Scientist: A phenylalanine on one of the target's strands lies against both helices of this minibinder. The target is the autoproteolytic subunit of translesion error-prone DNA polymerase V from Pantoea.

Target sequence: MSASFTLQLAADEPQDLALPLFLERVPAGFPSPAQDYVESELNLHQYCVKHPAATFFLRASGNSMTSAGMRDGDLLVIDRAVTPEHGDTIVATADGEFIVRQLQLRPRLALRSLTPPHQAIYINPDELDIFGVVTHFIHSTRSK

Starting binder: GDMRVRPILPPSEENLRAMRRELEDRARLLRENGGRMSPERYRRKLQAFRAMLRLFLAMERRR

Computed backbone of the complex, before any changes:
């Protein structure tokens, strides 16, 4: 079986997501050293996104992946250029819907939920249609 | 139920163009190969195509 992920050329990076990260350690009287003490600027997009032309941001709904730490409402970072491997969290099609499951390649091909009882869908390779690999998730600690 | 996904941000123009091309390729392959597939395989591939199309349209609408 071949997983068909189309690798794309680099896409736009949103400049409005660039956030400066500062540590207030500037000694008094050193205007020039302020740049020397600034930690690198954190760009959340650059941190989470390795293939901008193949990356999507999707919101999770449901609780079938709680053993992996993912929860309802999480922001998921999906990379379509990553080749799925055993144990990866993936977005795949089942019954006409996108679902999130763990990819099991061994001992048998399956899509496994990660909430008890960790139910598996055993599938044939020609039935597997993966949208992409979940590389990161962001869980907000505040609901409002 | 299974954890599901929905879009929250539009992807880049390049990502949308790539999805459109992939959708067009999937549609073409269904037309060309549908007669050689079992009904079950055809139905599954059509369902996967429809899922990707719905996601594409939802993302395009958010632009």
């Amino acid at each position: 079986m071949s997983a068909s992920f189309t690798l794309q050329l680099a896409a736009d990076e949103p400049q409005d997501l660039a956030l400066p990260l500062f540590l207030e350690r500037v000694p008094a009287g050193f205007p020039s050293p302020a740049q020397d003490y600034v930690e690198s600027e954190l760009n959340l997009h650059q941190y989470c996104v390795k293939h901008p032309a193949a990356t999507f941001f999707l919101r999770a709904s449901g609780n079938s992946m709680t053993s992996a730490g993912m929860r309802d409402g999480d922001l998921l970072v999906i990379d379509r250029a990553v080749t799925p491997e055993h144990g990866d969290t993936i977005v795949a099609t089942a019954d006409g819907e996108f679902i999130v499951r763990q990819l099991q390649l061994r001992p048998r091909l399956a899509l496994r939920s990660l909430t008890p009882p960790h139910q598996a869908i055993y599938i044939n390779p020609d039935e597997l249609d993966i949208f992409g690999v979940v590389t990161h998730f962001i869980h907000s600690t505040r609901s409002k | 139920g299974d954890m599901r996904v929905r879009p929250i941000l539009p992807p880049s123009e390049e990502n949308l163009r790539a999805m459109r091309r992939e959708l067009e390729d999937r549609a073409r392959l269904l037309r060309e190969n549908g007669g050689r597939m079992s009904p079950e395989r055809y139905r599954r591939k059509l369902q996967a195509f429809r899922a990707m199309l719905r996601l594409f349209l939802a993302m395009e609408r958010r632009r």

Colleague: That is the target's F56. Nearby, a short binder strand pairs with the target's R59 and S61, and the binder's second helix covers the target's F98 and F131. All the structures and binding outcomes we discuss are computed, not measured.

Scientist: Each design changes the binder from the parent, our best so far. What about V5L, I8L and M59V? V5 rests on the target's L58 and V91, I8 on its R59 and L75, and M59 on its F56.

Colleague: That design ranks far lower, so the parent stays. The binder shifts, L5 trades the target's V91 for A60, and V59 leaves F56. Leucine may fit the strand poorly, while valine is probably too short at 59.

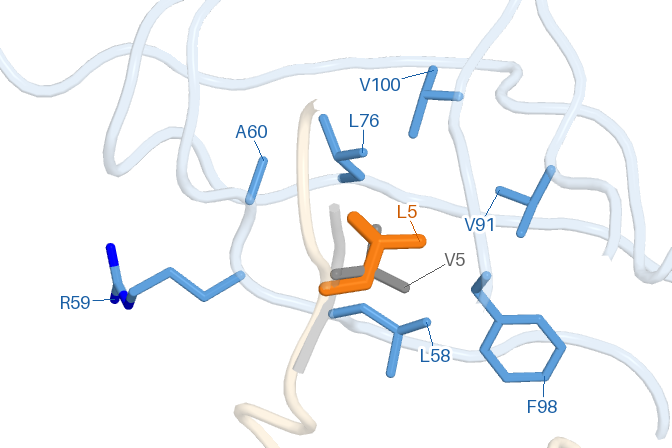
V5L near the target's L58, A60 and V91, with the old side chain gray, the new one orange and target residues blue. Each close-up shows one of several predicted models, with close polar atoms joined by dashes; the text counts only contacts that most of the models share.

Scientist: And R44K, A48K and A51F? R44 forms a salt bridge with the target's E127, A48 meets its T93 and D129, and A51 its F98.

Colleague: They underperform badly in silico, and no reliable binding arrangement emerges. Both alanines face the target closely, so larger side chains could hold the helix away.

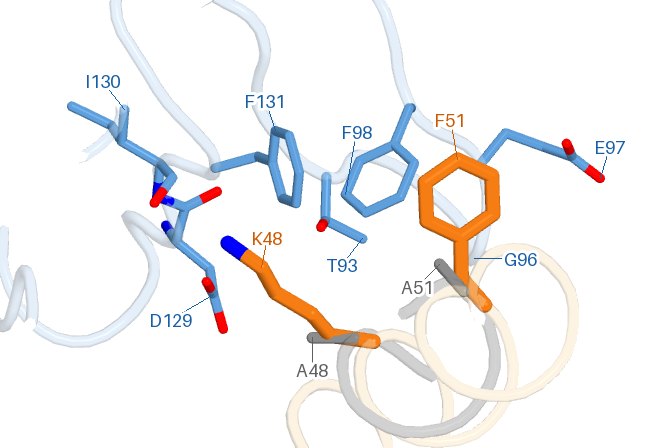
A51F and A48K, overlaid on the parent's pose, near the target's T93, F98 and D129.

Scientist: D2 lies against the target's I99 and pairs with its R101, while R41 pairs with its D126. What do D2W and R41Q do?

Colleague: They are predicted to destabilize the complex greatly. W2 spreads over the target's I99, R101 and I121, and Q41 hardly reaches D126. The added surface apparently cannot make up for the lost salt bridges.

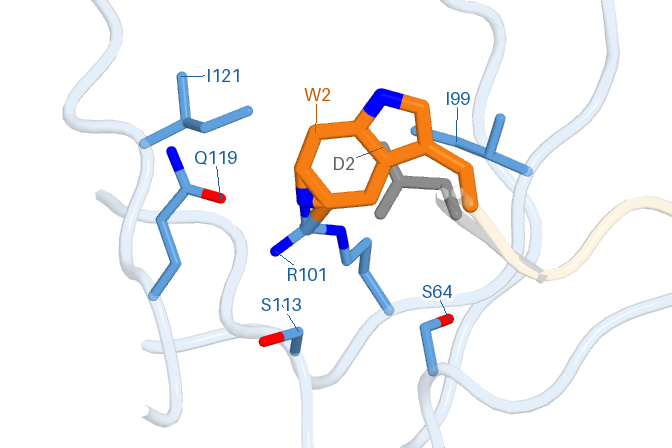
D2W beside the target's I99, R101 and I121.

Scientist: Consider E22Q, R41F and L55Y. E22 and R41 pair with the target's R80 and D126, and L55 sits on its F98 and F131.

Colleague: The ranking falls steeply, with no dependable placement of the binder. Removing the charges or pushing a hydroxyl into a greasy patch could each be responsible.

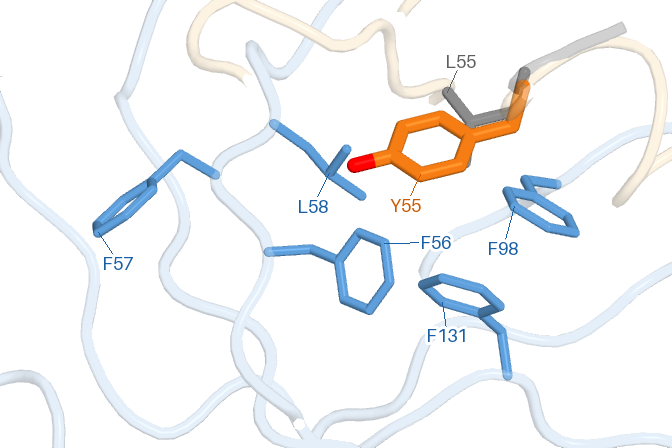
L55Y near the target's F56, F98 and F131.

Scientist: What of M3S, V5L and R26Q? M3 nestles among the target's A60, M65, M70 and V100, V5 covers its L58 and V91, and R26 pairs with its D129.

Colleague: This design ranks much lower. The binder moves, S3 and Q26 find no lasting partners, and L5 only grazes the target's F98. Serine probably leaves the methionine's pocket empty, though the other replacements may contribute.

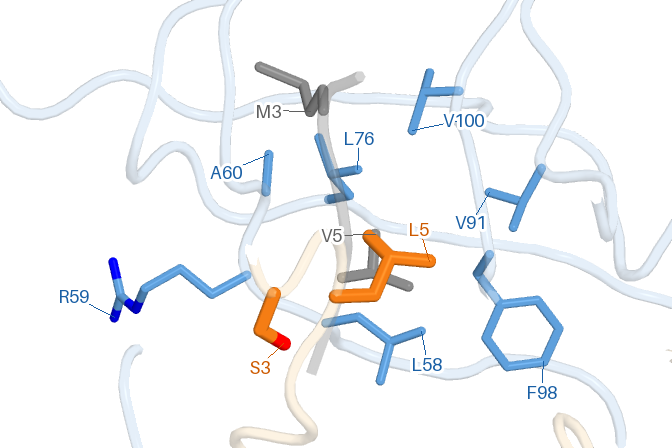
M3S and V5L, with the old binder overlaid on the new pose, near the target's L58, A60 and V100.

Scientist: How about A51S with L55F? Both original residues touch the target's F98, and L55 also touches its F131.

Colleague: In silico, the pair underperforms by a wide margin. S51 hydrogen-bonds to the backbone of the target's G96, and F55 adds its F56 and L58, but the binder's M52 loses F131. The ring may crowd its neighbors, or serine may be too polar here.

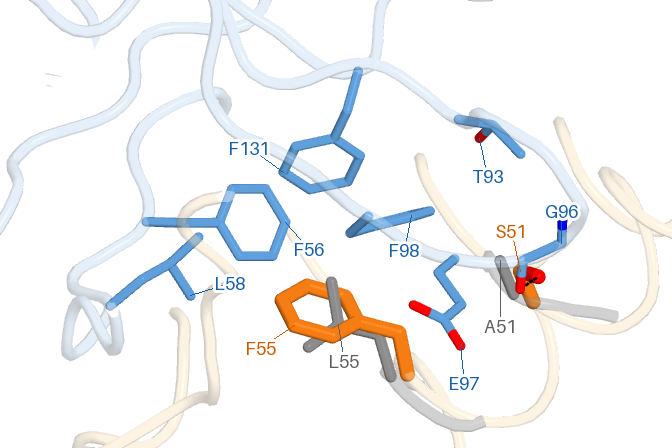
A51S and L55F by the target's G96, F98 and F131.

Scientist: Suppose A51S comes with D2N and S12K. A51 touches the target's F98, D2 its I99 and R101, and S12 has no steady partner.

Colleague: A large destabilization is predicted. N2 holds R101 by a hydrogen bond instead of a salt bridge, and K12 brushes the target's P52. Again S51 bonds to G96 and M52 loses F131, which casts suspicion on serine without isolating it.

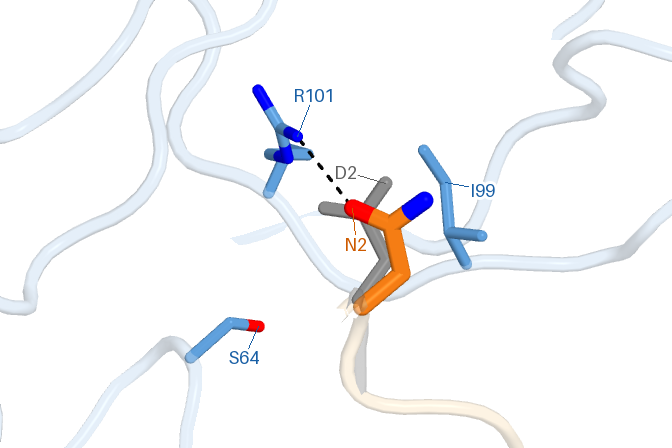
D2N next to the target's S64, I99 and R101.

Scientist: Next are I8T, M19L and R44K. I8 contacts the target's R59 and L75, M19 its F56 and F131, and R44 pairs with its E127.

Colleague: This design outperforms the parent in silico and takes its place, with all three replacements. T8 hydrogen-bonds to the target's R59 and lies along its F57 and L58. L19 keeps F56, and K44 touches E127 without the salt bridge. Threonine plausibly suits a partly polar strand edge, but the credit is shared.

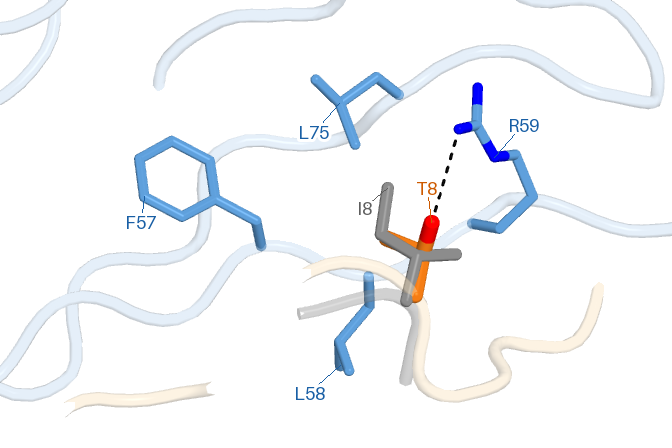
I8T alongside the target's F57, L58, R59 and L75.

Scientist: From there, what about M3I, L19E and M52S? M3 fills the pocket by the target's M65 and M70, L19 touches its F56, and M52 its F131.

Colleague: They rank far below the parent. In a shifted pose, I3 keeps the backbone bond to the target's V100 but misses both methionines. E19 turns to the target's R80, and S52 makes only faint contact. Lost hydrophobic packing is the likely cost.

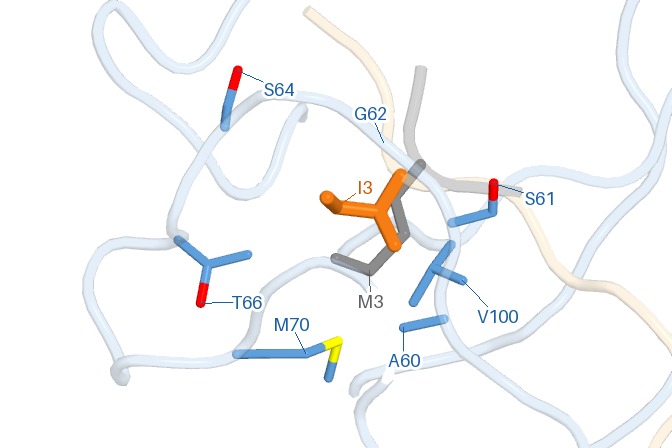
M3I near the target's A60, T66, M70 and V100.

Scientist: And G1E, R4H and P11M? G1 skims the target's S64, R4 bonds to its S61 through the backbone and touches E97, and P11 meets its F56.

Colleague: The design ranks lower, so it is not kept. Those contacts survive, and H4 adds a hydrogen bond to the backbone of the target's F98. The contacts don't explain the decline.

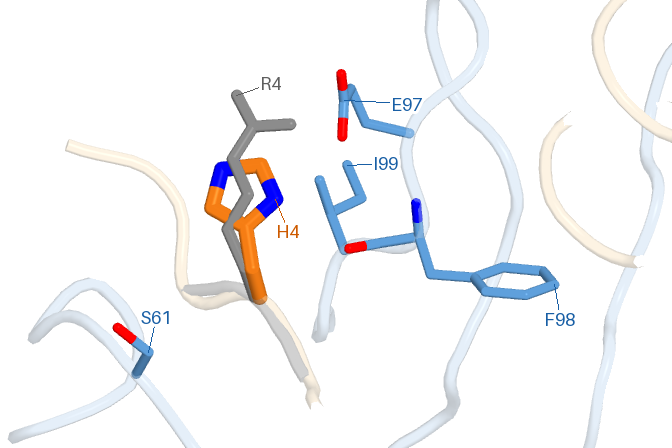
R4H among the target's S61, E97 and F98.

Scientist: Take D2Y, E22K and Q47G. D2 and E22 pair with the target's R101 and R80, and Q47 lies on its D95 and G96.

Colleague: These are predicted to destabilize the complex severely. Y2 hydrogen-bonds to D95, but both salt bridges vanish, and K22 and G47 scarcely reach the target. Lysine probably repels R80, and glycine may loosen the helix.

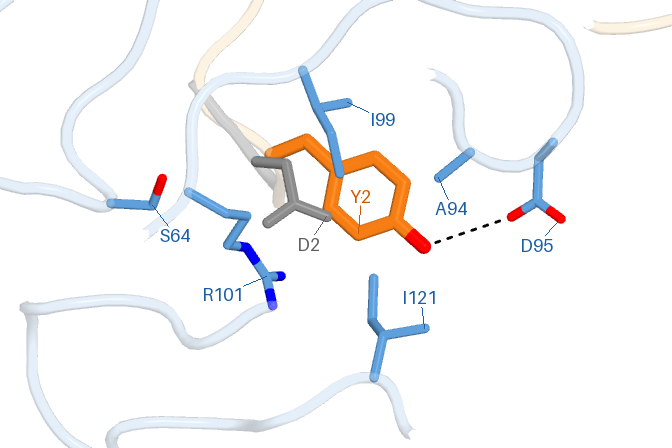
D2Y near the target's D95, I99, R101 and I121.

Scientist: What happens with E14A, N15Q and E22D? E14 touches the target's A53, N15 bonds to the backbone of its P52 and T55, and E22 pairs with its R80.

Colleague: The design ranks higher and becomes the parent. A14 only grazes A53, Q15 keeps the T55 bond, and D22 keeps the salt bridge. The binder's L19 now reaches the target's F131, and M52 its F98. The helices may settle better, though no single replacement can be credited.

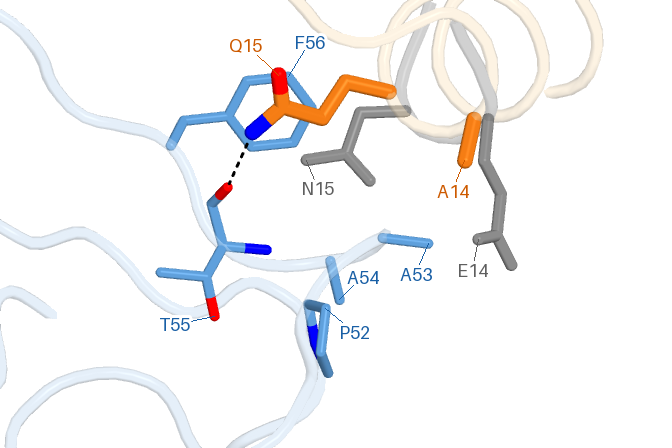
N15Q and E14A beside the target's P52, A53, T55 and F56.

Scientist: Now M3Q, V5L and Q15W. M3 occupies its pocket, V5 touches the target's L58, V91 and F98, and Q15 bonds to its T55.

Colleague: They underperform heavily in silico, without a trustworthy pose. Glutamine would bring a polar group into a hydrophobic pocket, and tryptophan may be too bulky at 15. V5L has accompanied every one of its losses with other replacements, so its own share is uncertain.

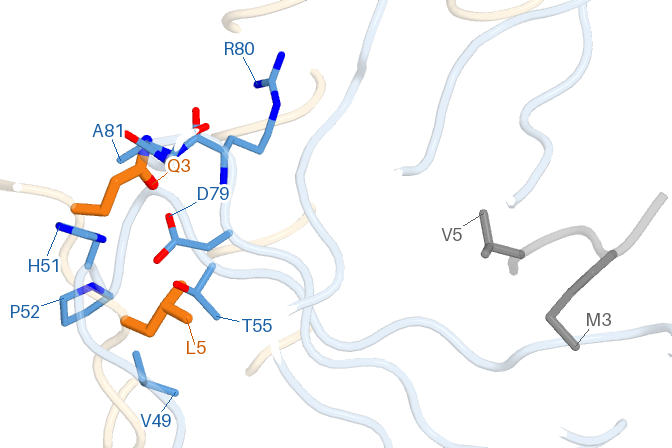
M3Q and V5L, overlaid on the parent's pose, with the target's H51, P52, T55 and R80 drawn.

Scientist: What about P7A and A18H? P7 makes only slight contact with the target's L58, as does A18 with its A53.

Colleague: They are predicted to stabilize the complex, and both carry forward in a new parent. A7 remains marginal, but H18 lies against the target's A53, A54, F56 and R80, and hydrogen-bonds to R80. Histidine seems to fill a vacant, partly polar space, although P7A may help too.

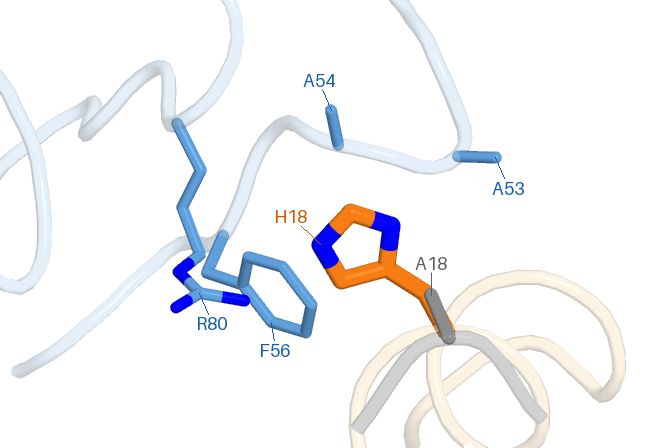
A18H with the target's A53, A54, F56 and R80.

Scientist: How do V5Y, L19V and L55I fare? V5 and L55 both touch the target's L58 and F98, while L19 covers its F56 and F131.

Colleague: They rank much lower. The binder relocates, with Y5 and I55 meeting the target's L7 near its N-terminus, and V19 hardly reaching F56. Tyrosine may not fit the valine's space, and the β-branched replacements may pack poorly in the helices.

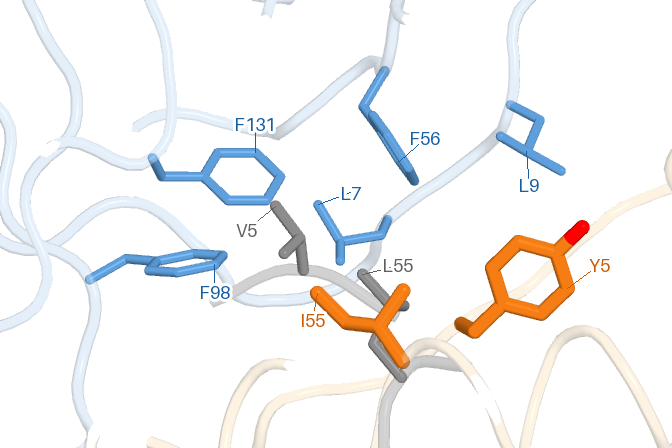
V5Y and L55I, with the old binder overlaid on the new pose, near the target's L7, L9 and F98.

Scientist: And L9R with L19W? The binder's L9 rests on the target's F57, and L19 on its F56 and F131.

Colleague: That pair falls far down the ranking, and the binder has no convincing placement. Arginine puts charge at a hydrophobic contact, and tryptophan could overfill the space beside F56.

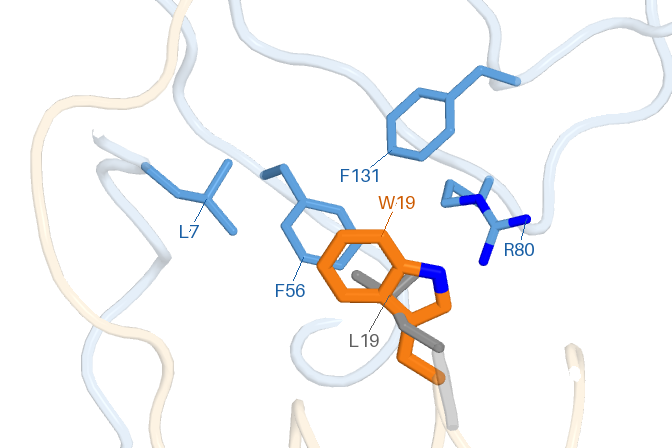
L19W by the target's F56, R80 and F131.

Scientist: Consider T8D, A14Y and A51Y. T8 hydrogen-bonds to the target's R59, A14 touches its A53, and A51 its G96 and F98.

Colleague: The prediction is a strongly destabilized complex. D8 gains a salt bridge with R59, Y14 barely meets A53, and Y51 lies over the target's G96, E97 and F98. But the pose moves, and the binder's R54 loses its bond to G96. A ring at 51 may wedge the helix outward.

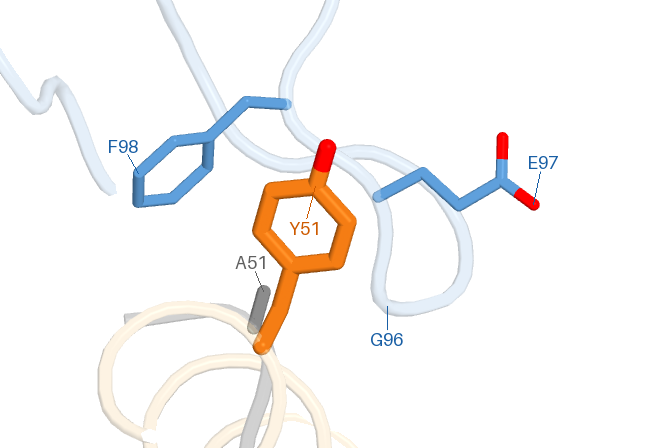
A51Y, with the old binder overlaid on the new pose, against the target's G96, E97 and F98.

Scientist: What of M3H, T8V and R54Y? M3 sits in its pocket, T8 bonds to the target's R59, and R54 to the backbone of its G96.

Colleague: This design greatly underperforms the parent in silico. H3 and Y54 have no stable partners, V8 drifts toward the target's N-terminus, and the strand pairing with its S61 breaks. Losing the pocket anchor along with those hydrogen bonds probably unseats the binder.

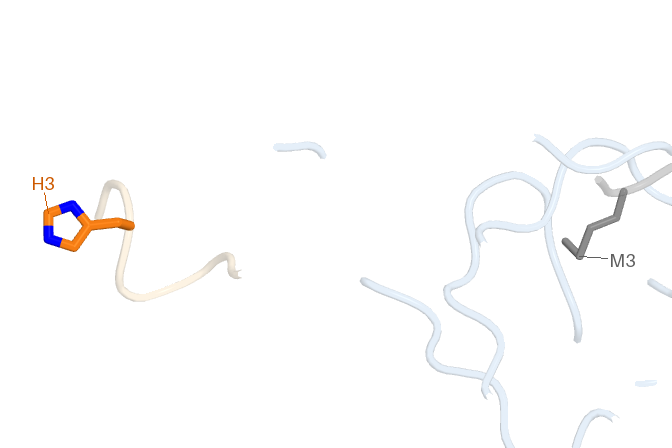
M3H, with the old binder overlaid on the new pose and no target residue near enough to draw.

Scientist: And L19F with R41N? L19 touches the target's F56 and F131, while R41 now only skims its D126.

Colleague: They rank far lower, leaving the parent unchanged. F19 keeps both partners and N41 still skims D126, but the binder's H18 stops packing against the target's R80, and A51 against its G96. The larger ring may displace its neighbors, though these changes only partly explain such a drop.

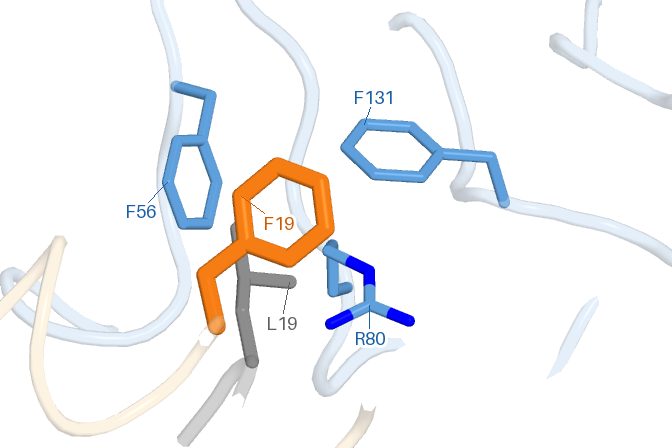
L19F near the target's F56, R80 and F131.

Scientist: Which design is best overall?

Colleague: The one carrying P7A, I8T, E14A, N15Q, A18H, M19L, E22D and R44K. It ranks far higher than the start, with a confidently predicted interface.

Final binder: GDMRVRATLPPSEAQLRHLRRDLEDRARLLRENGGRMSPERYRKKLQAFRAMLRLFLAMERRR

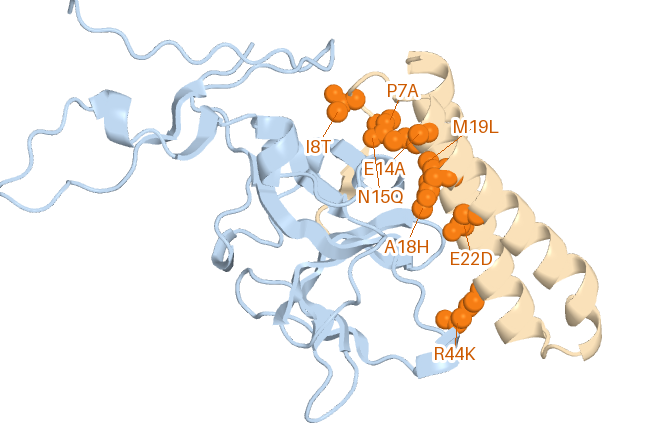
The final complex, with the target pale blue, the binder pale orange and side chains that differ from the start as orange spheres.

Scientist: So what does this target want from a binder?

Colleague: The predictions favor methionine at binder position 3, in the pocket by the target's M65, M70 and V100, followed by a paired strand with valine at 5. They favor leucines at 9, 19 and 55 and methionines at 52 and 59 over the target's phenylalanines, with small alanines at 48 and 51 where the helix comes close.

Around that core, they favor acids at 2 and 22 facing the target's R101 and R80, arginine at 26 facing its D129, and hydrogen bonds from the binder's T8, Q15, H18 and R54. Since the replacements come in groups, each preference is an inference. The predictions disfavor losing those salt bridges, putting polar residues in the hydrophobic core, and adding large rings at 5, 19, 51 or 55, even when they make new contacts.